# Variants of a helical minibinder against phosphoribosyl-AMP cyclohydrolase

Target, a bacterial phosphoribosyl-AMP cyclohydrolase: MAHQLGRPDHSPTGSSTVSQTSGPETSFAERGSKAEVEEGELLMPAFDANGLITCVTTHADTGEVLMVAHMNAEALARSIATGQAWYWSRSRQTLWHKGDTSGQLQTIVDMRVDCDQDAIWIKVRVGGDGGCCHTGRESCFYRSVPLGGASRLLIPTGS

Starting binder, 89 residues: PSLREQFDAVVDEILRDAGGVSPNQRNTLRIALRTAGEFIPDRREFVRRAVRFSRFFHRSLLGQPAPSEAELERLANRLFDISRRINAQ

A model of the two together, with the target as the first chain:
């Protein structure tokens, strides 16, 4: 029983939304038309609602995928300027200079964007023991998913 | 002026002839060059990367011509000198 009409519309509804991935205020070229993004000469990265863009990282010599991570605008600018990989750690909510403490620095040999500039691809050489993953492995993609017929869900690579 | 303000003033000289540079774009250049100064202790390597990033910034972020190589090298050397003093604090 009893319905209830909503309150008048004059109540403010625009609370500011605090993004947990907001770094220092930095930007690249403003996004233009589809043609400008896909065929133009400007870097117009499409950061998502959290201020992040996906970064695929591959080994420069073997082509193997090492990891997939995220960058905010500051991480991207730092990566371009230094030639070293900087990411944004979503779990720690902070900039991440990959390999800074472990010695497994990722030196960027090549950086590309995809066609609509919503993903970054970097090709890196890895310092130290050549590992990428915190588990000590060369790649974070160290388990396979069986495709049909197999009874196991995950299989360690190189077994 | 503080060492950081002196650094930023030289970055502003890199942008002297550029039009339409937003505050956030200016911060992109400032942060990038400060990071290079923090993590690249070798002058030649710093100057090389600072010149390359400054040219990239003009061409690929602003869509404008970059200053001459000689001018960028001169400004990058000044940035290096300031960055060494900042790092010594």
């Amino acid at each position: 029983m009893a319905h209830q009409l909503g309150r008048p519309d004059h109540s403010p509804t625009g609370s500011s939304t605090v993004s947990q991935t907001s770094g220092p205020e930095t930007s690249f070229a403003e996004r233009g038309s589809k043609a400008e993004v896909e065929e133009g000469e400007l870097l117009m990265p499409a950061f998502d609602a959290n201020g992040l863009i996906t970064c695929v990282t591959t080994h420069a010599d073997t082509g193997e995928v090492l990891m997939v991570a995220h960058m905010n605008a500051e991480a991207l600018a730092r990566s371009i300027a230094t030639g070293q990989a900087w990411y944004w750690s979503r779990s720690r909510q902070t900039l991440w200079h990959k390999g800074d403490t472990s010695g497994q620095l990722q030196t960027i040999v090549d950086m590309r964007v995809d066609c609509d500039q919503d993903a970054i691809w970097i090709k890196v050489r890895v310092g130290g023991d050549g590992g990428c993953c915190h588990t000590g492995r060369e790649s974070c993609f160290y388990r396979s998913v069986p495709l049909g017929g197999a009874s196991r869900l995950l299989i360690p690579t190189g077994s | 002026p503080s060492l950081r303000e002196q650094f930023d003033a030289v970055v502003d000289e890199i942008l002297r002839d550029a039009g339409g540079v937003s505050p956030n774009q200016r911060n992109t250049l400032r942060i990038a060059l400060r990071t290079a100064g923090e993590f690249i202790p070798d002058r030649r390597e710093f100057v090389r990367r600072a010149v390359r990033f400054s040219r990239f910034f003009h061409r690929s972020l602003l869509g404008q011509p970059a200053p001459s190589e000689a001018e960028l090298e001169r400004l990058a050397n000044r940035l290096f000198d300031i960055s060494r003093r900042i790092n010594a604090q």

The site comprised a target helix spanning E74 to T82, strand residues W86 and H97, and loops at P24 to A29 and E41 to L43. The binder met it with helices 2 and 3. All structures and outcomes here were computed, and experiments might show something different. Each trial modified the parent, meaning the best design up to that point.

## 1. N to T at position 27

Binder N27, in helix 2, hydrogen-bonded to the backbone of target E25. Against the parent, threonine was predicted to lose on binding.

T27 rested against target P24 without that bond, and the backbone pairing of binder N24 with target S27 also disappeared. The shorter side chain probably secured this loop less well.

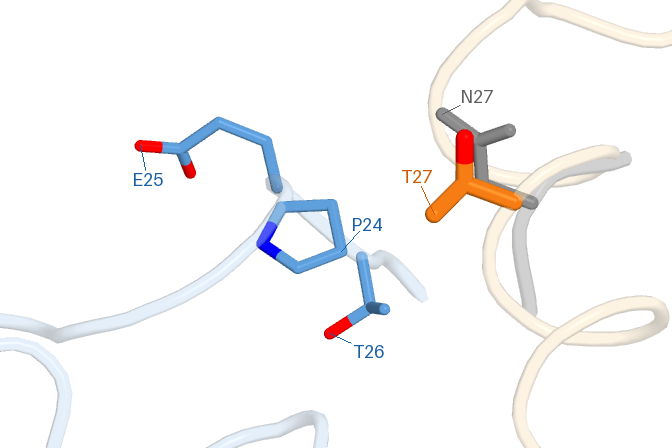
N to T at position 27, with the old side chain gray, the new one orange, and target P24, E25 and T26 blue. In every panel, a dashed line is a polar contact in that particular model; the text goes by what most predictions agree on, which may be fewer bonds.

## 2. R to N at position 49, F to A at position 56

In binder helix 3, R49 touched target T82 and hydrogen-bonded to its backbone, while F56 lay against target L43 and I80. Compared with the parent, the pair produced much looser predicted binding.

No reliable pose emerged. Lost reach and lost hydrophobic bulk were both possible causes.

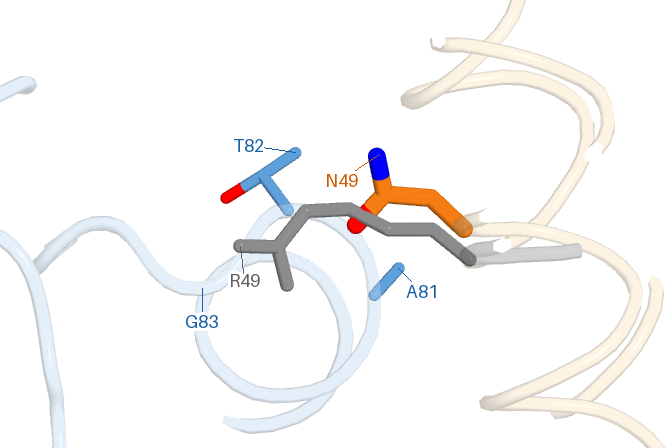
R to N at position 49, beside target A81, T82 and G83.

## 3. F to Y at position 56

This mutation added a hydroxyl to the binder ring that touched target L43 and I80. In the model, it strongly disfavored binding.

The variant could not be placed with confidence. These nonpolar neighbors may have offered the hydroxyl neither room nor a partner.

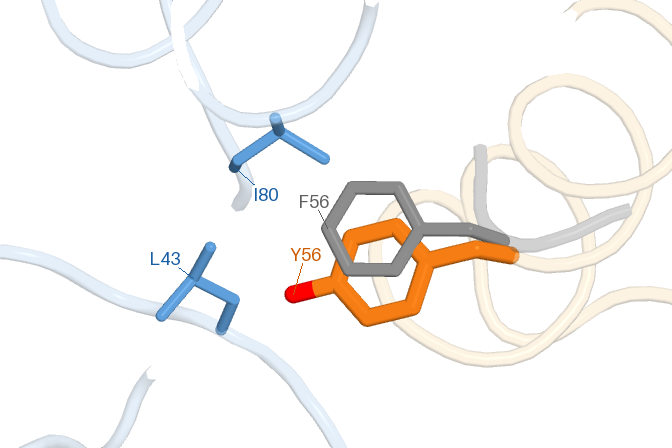
F to Y at position 56, overlaid on the parent's pose near target L43 and I80.

## 4. F to L at position 53

Binder F53 covered I80 and A81 on the target helix. With leucine, the modelled interface was far less stable.

Its geometry was uncertain. Since leucine is also hydrophobic, the ring's size or flat shape probably mattered.

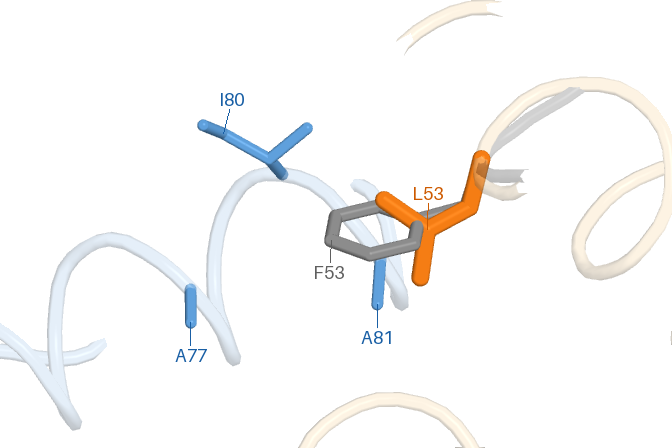
F to L at position 53, overlaid on the parent's pose near target A77, I80 and A81.

## 5. N to E at position 24, A to Y at position 32

Binder N24 lay along target E25 to S27, pairing backbones with S27, and binder A32 grazed target A77 and A81. The double mutation was predicted to lose heavily to the parent.

There was no dependable pose. Glutamate may have repelled target E25, or tyrosine may have crowded the target helix.

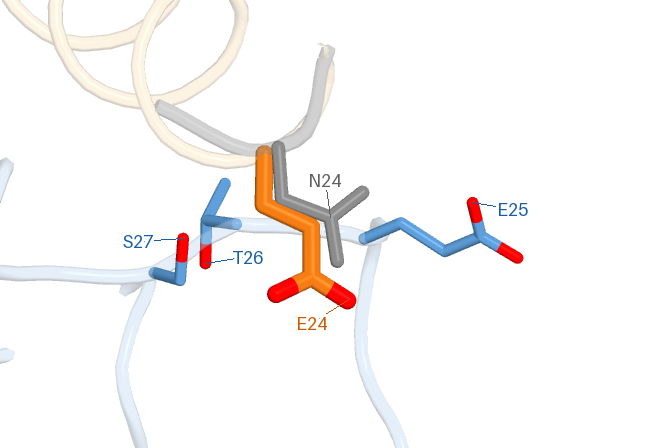
N to E at position 24, overlaid on the parent's pose near target E25, T26 and S27.

## 6. F to P at position 53, L to F at position 61

Binder F53 contacted target I80 and A81, and binder L61 met target F28. Together, the mutations produced far looser computed binding.

The new contacts were unresolved. Proline could have distorted helix 3, although its effect was not separated from that of the larger residue at 61.

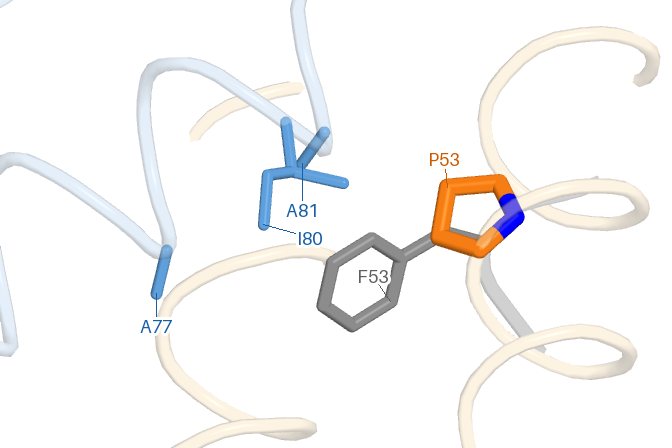
F to P at position 53, superimposed on the parent beside target A77, I80 and A81.

## 7. I to F at position 31, F to L at position 53

Binder I31 sat against target T26 and E74, and binder F53 against target I80 and A81. The combination strongly disfavored predicted binding.

No trustworthy complex resulted. L53 alone had already been damaging in trial 4, and F31 did not rescue it.

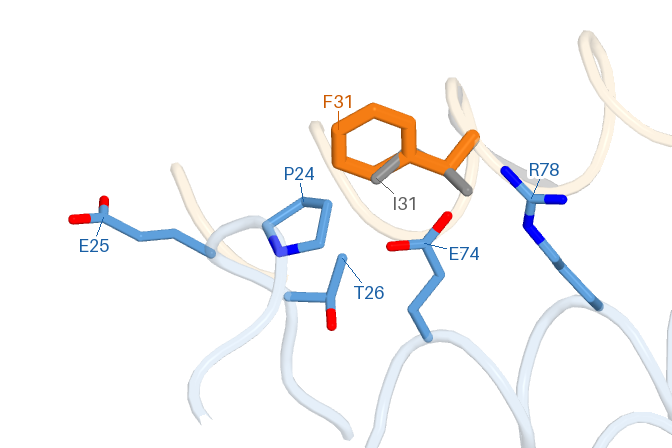
I to F at position 31, superimposed on the parent beside target T26, E74 and R78.

## 8. F to V at position 39, S to L at position 83

Binder F39 leaned on target W86 and H97, while S83, in binder helix 4, made no lasting target contact. The modelled interface after both mutations was far more stable, and this variant became the parent.

V39 met target T82. Binder I31 gained contact with target R78 and binder F56 with target F28, though binder R49 lost its hydrogen bond. The smaller valine may have let the helices seat better, or leucine may have steadied the binder's fold. Neither was tested alone.

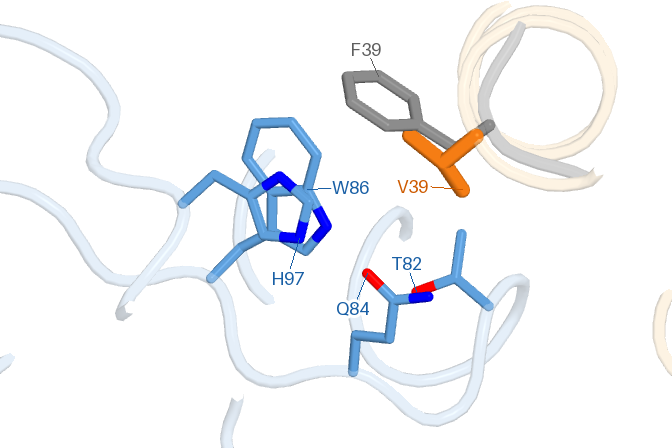
F to V at position 39, with target T82, Q84, W86 and H97.

## 9. R to H at position 49, G to N at position 63

Binder R49 touched target T82, and G63, in a binder loop, brushed target L42. Against the new parent, the pair was expected to lose by a wide margin.

The binder's placement was unreliable. Histidine's shorter reach or the loss of glycine's flexibility could have been responsible.

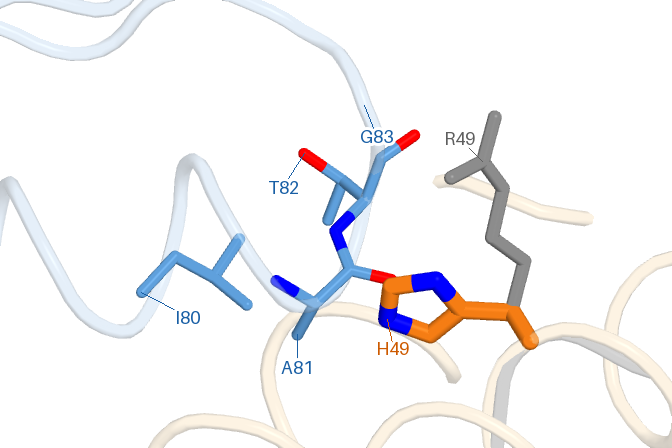
R to H at position 49, overlaid on the parent's pose near target I80 to G83.

## 10. A to G at position 32

Binder A32 made only glancing contact with target A77 and A81. Compared with the parent, glycine produced tighter predicted binding and was carried forward.

G32 remained a marginal contact, but binder T28 gained packing against target F28, and binder R49 recovered its bond to the target T82 backbone. Removing the methyl group perhaps eased the fit between the helices.

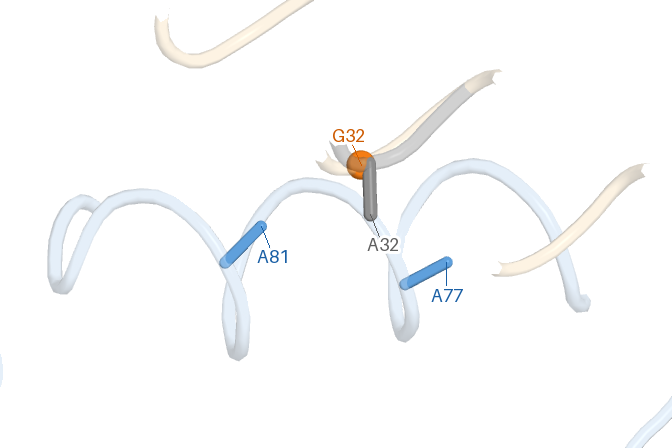
A to G at position 32, facing target A77 and A81.

## 11. N to Q at position 24

Binder N24 touched target E25 and T26 and paired backbones with S27. Glutamine had a neutral influence on modelled binding, so the parent was kept.

Q24 preserved these contacts, probably because a backbone bond depends little on side-chain length. Elsewhere, a salt bridge from binder E38 to target R78 was lost.

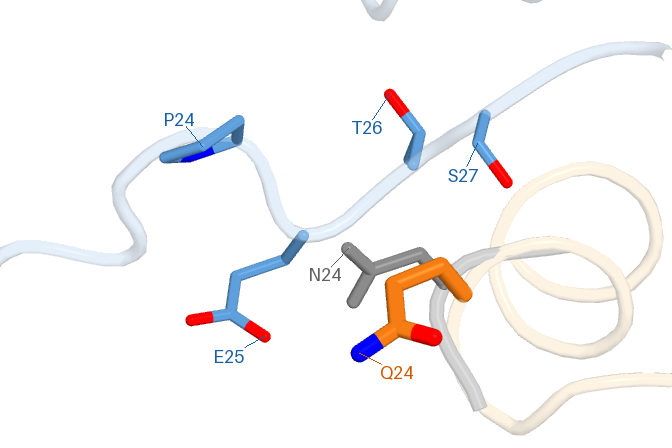
N to Q at position 24, alongside target P24 to S27.

## 12. Q to L at position 25, T to W at position 35

Binder Q25 hydrogen-bonded to target S27 and F28. Binder T35 nestled among target R78, T82 and W86, with a hydrogen bond to R78. After both mutations, the predicted interface was much less stable.

No convincing pose was found. Tryptophan plausibly overfilled the space, but leucine also removed a polar side chain.

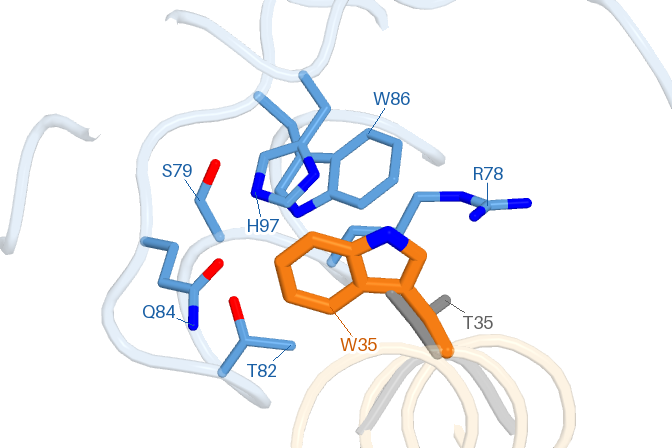
T to W at position 35, superimposed on the parent among target R78, T82 and W86.

## 13. F to Y at position 53

The ring of binder F53 rested on target I80 and A81. Tyrosine was predicted to tie with the parent and was not adopted.

Y53 kept both contacts. Set beside the leucine result, this suggested a need for an aromatic ring, with room for a hydroxyl.

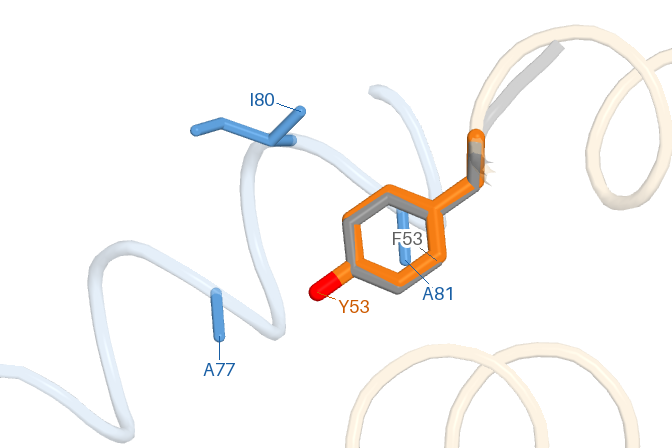
F to Y at position 53, with target A77, I80 and A81.

## 14. R to V at position 59

Binder R59 only skimmed target L42. Valine produced equivalent computed binding, leaving the parent in place.

V59 was just as peripheral, which probably explained why losing the charge mattered little.

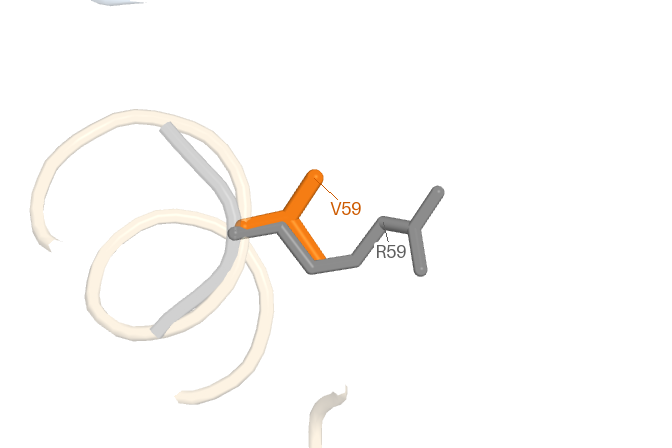
R to V at position 59, with no target residue near enough to draw.

## 15. F to D at position 53, L to R at position 62

Binder F53 covered target I80 and A81, while binder L62 scarcely reached target L42. These mutations strongly disfavored binding in the model.

The pose was indeterminate. A carboxylate against a nonpolar patch was a likely penalty, though R62 could have contributed.

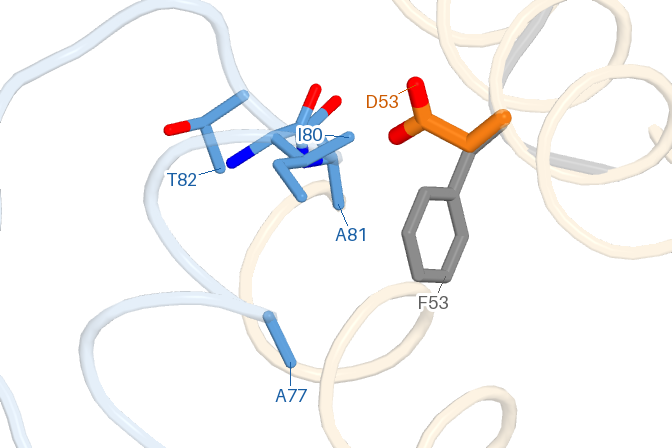
F to D at position 53, overlaid on the parent's pose near target A77, I80, A81 and T82.

## 16. I to V at position 31, R to L at position 49

Binder I31 touched target T26, E74 and R78, and binder R49 both contacted and hydrogen-bonded to target T82. The modelled interface afterward was about as stable as before, and the parent stayed.

V31 no longer reached R78, and L49 touched T82 without the bond. Binder T35 and E38 lost their polar links to target R78, while binder N27 gained contacts with target P24 and E25, possibly compensating.

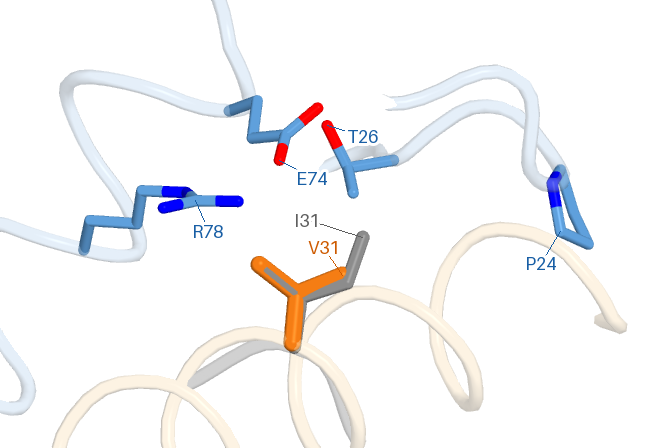
I to V at position 31, with target P24, T26, E74 and R78.

## 17. L to R at position 61

Binder L61 lay against target F28. Arginine was predicted to lose badly to the parent.

No pose was credible. The likely cause was a charge entering a hydrophobic contact.

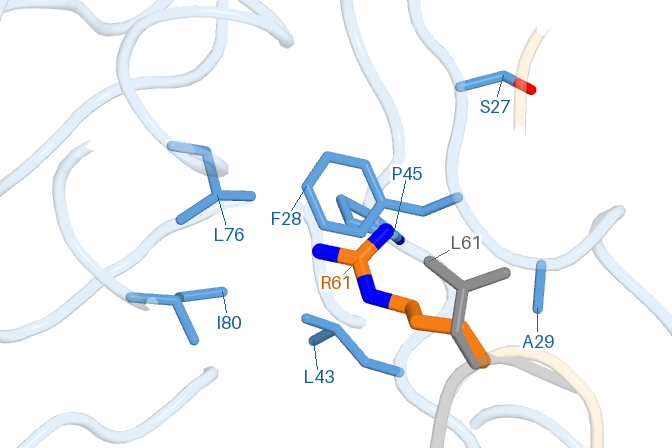
L to R at position 61, superimposed on the parent near target F28, L43, L76 and I80.

## The best design and the target's preferences

The best design came from trial 10 and was predicted to bind far better than the start. It carried A to G at position 32, F to V at position 39 and S to L at position 83.

Final sequence: PSLREQFDAVVDEILRDAGGVSPNQRNTLRIGLRTAGEVIPDRREFVRRAVRFSRFFHRSLLGQPAPSEAELERLANRLFDILRRINAQ

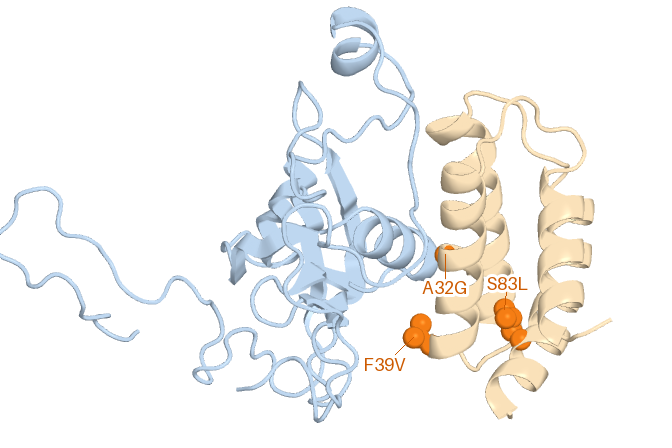
The final complex, with the target pale blue, the binder pale orange and side chains that differ from the start as orange spheres.

The predictions favored a hydrophobic face on binder helix 3 against target F28, L43, I80 and A81: F or Y at 53, F at 56 and L at 61. On helix 2, they favored glycine at 32 and valine at 39, the latter tested only with L83. Binder T35 and an aliphatic residue at 31 met the target helix.

Hydrogen bonds held the target's loops, through the backbones of binder residues 24 and 60 and through binder Q25, N27 and T28. Asparagine was preferred to threonine at 27, whereas the binder tolerated Q24, V59, and V31 together with L49.

The clearest changes to avoid in the binder were leucine at 53, tyrosine at 56 and arginine at 61. Bulky rings at 32 or 35, and proline or aspartate at 53, also looked unfavorable, but were tried only alongside other mutations.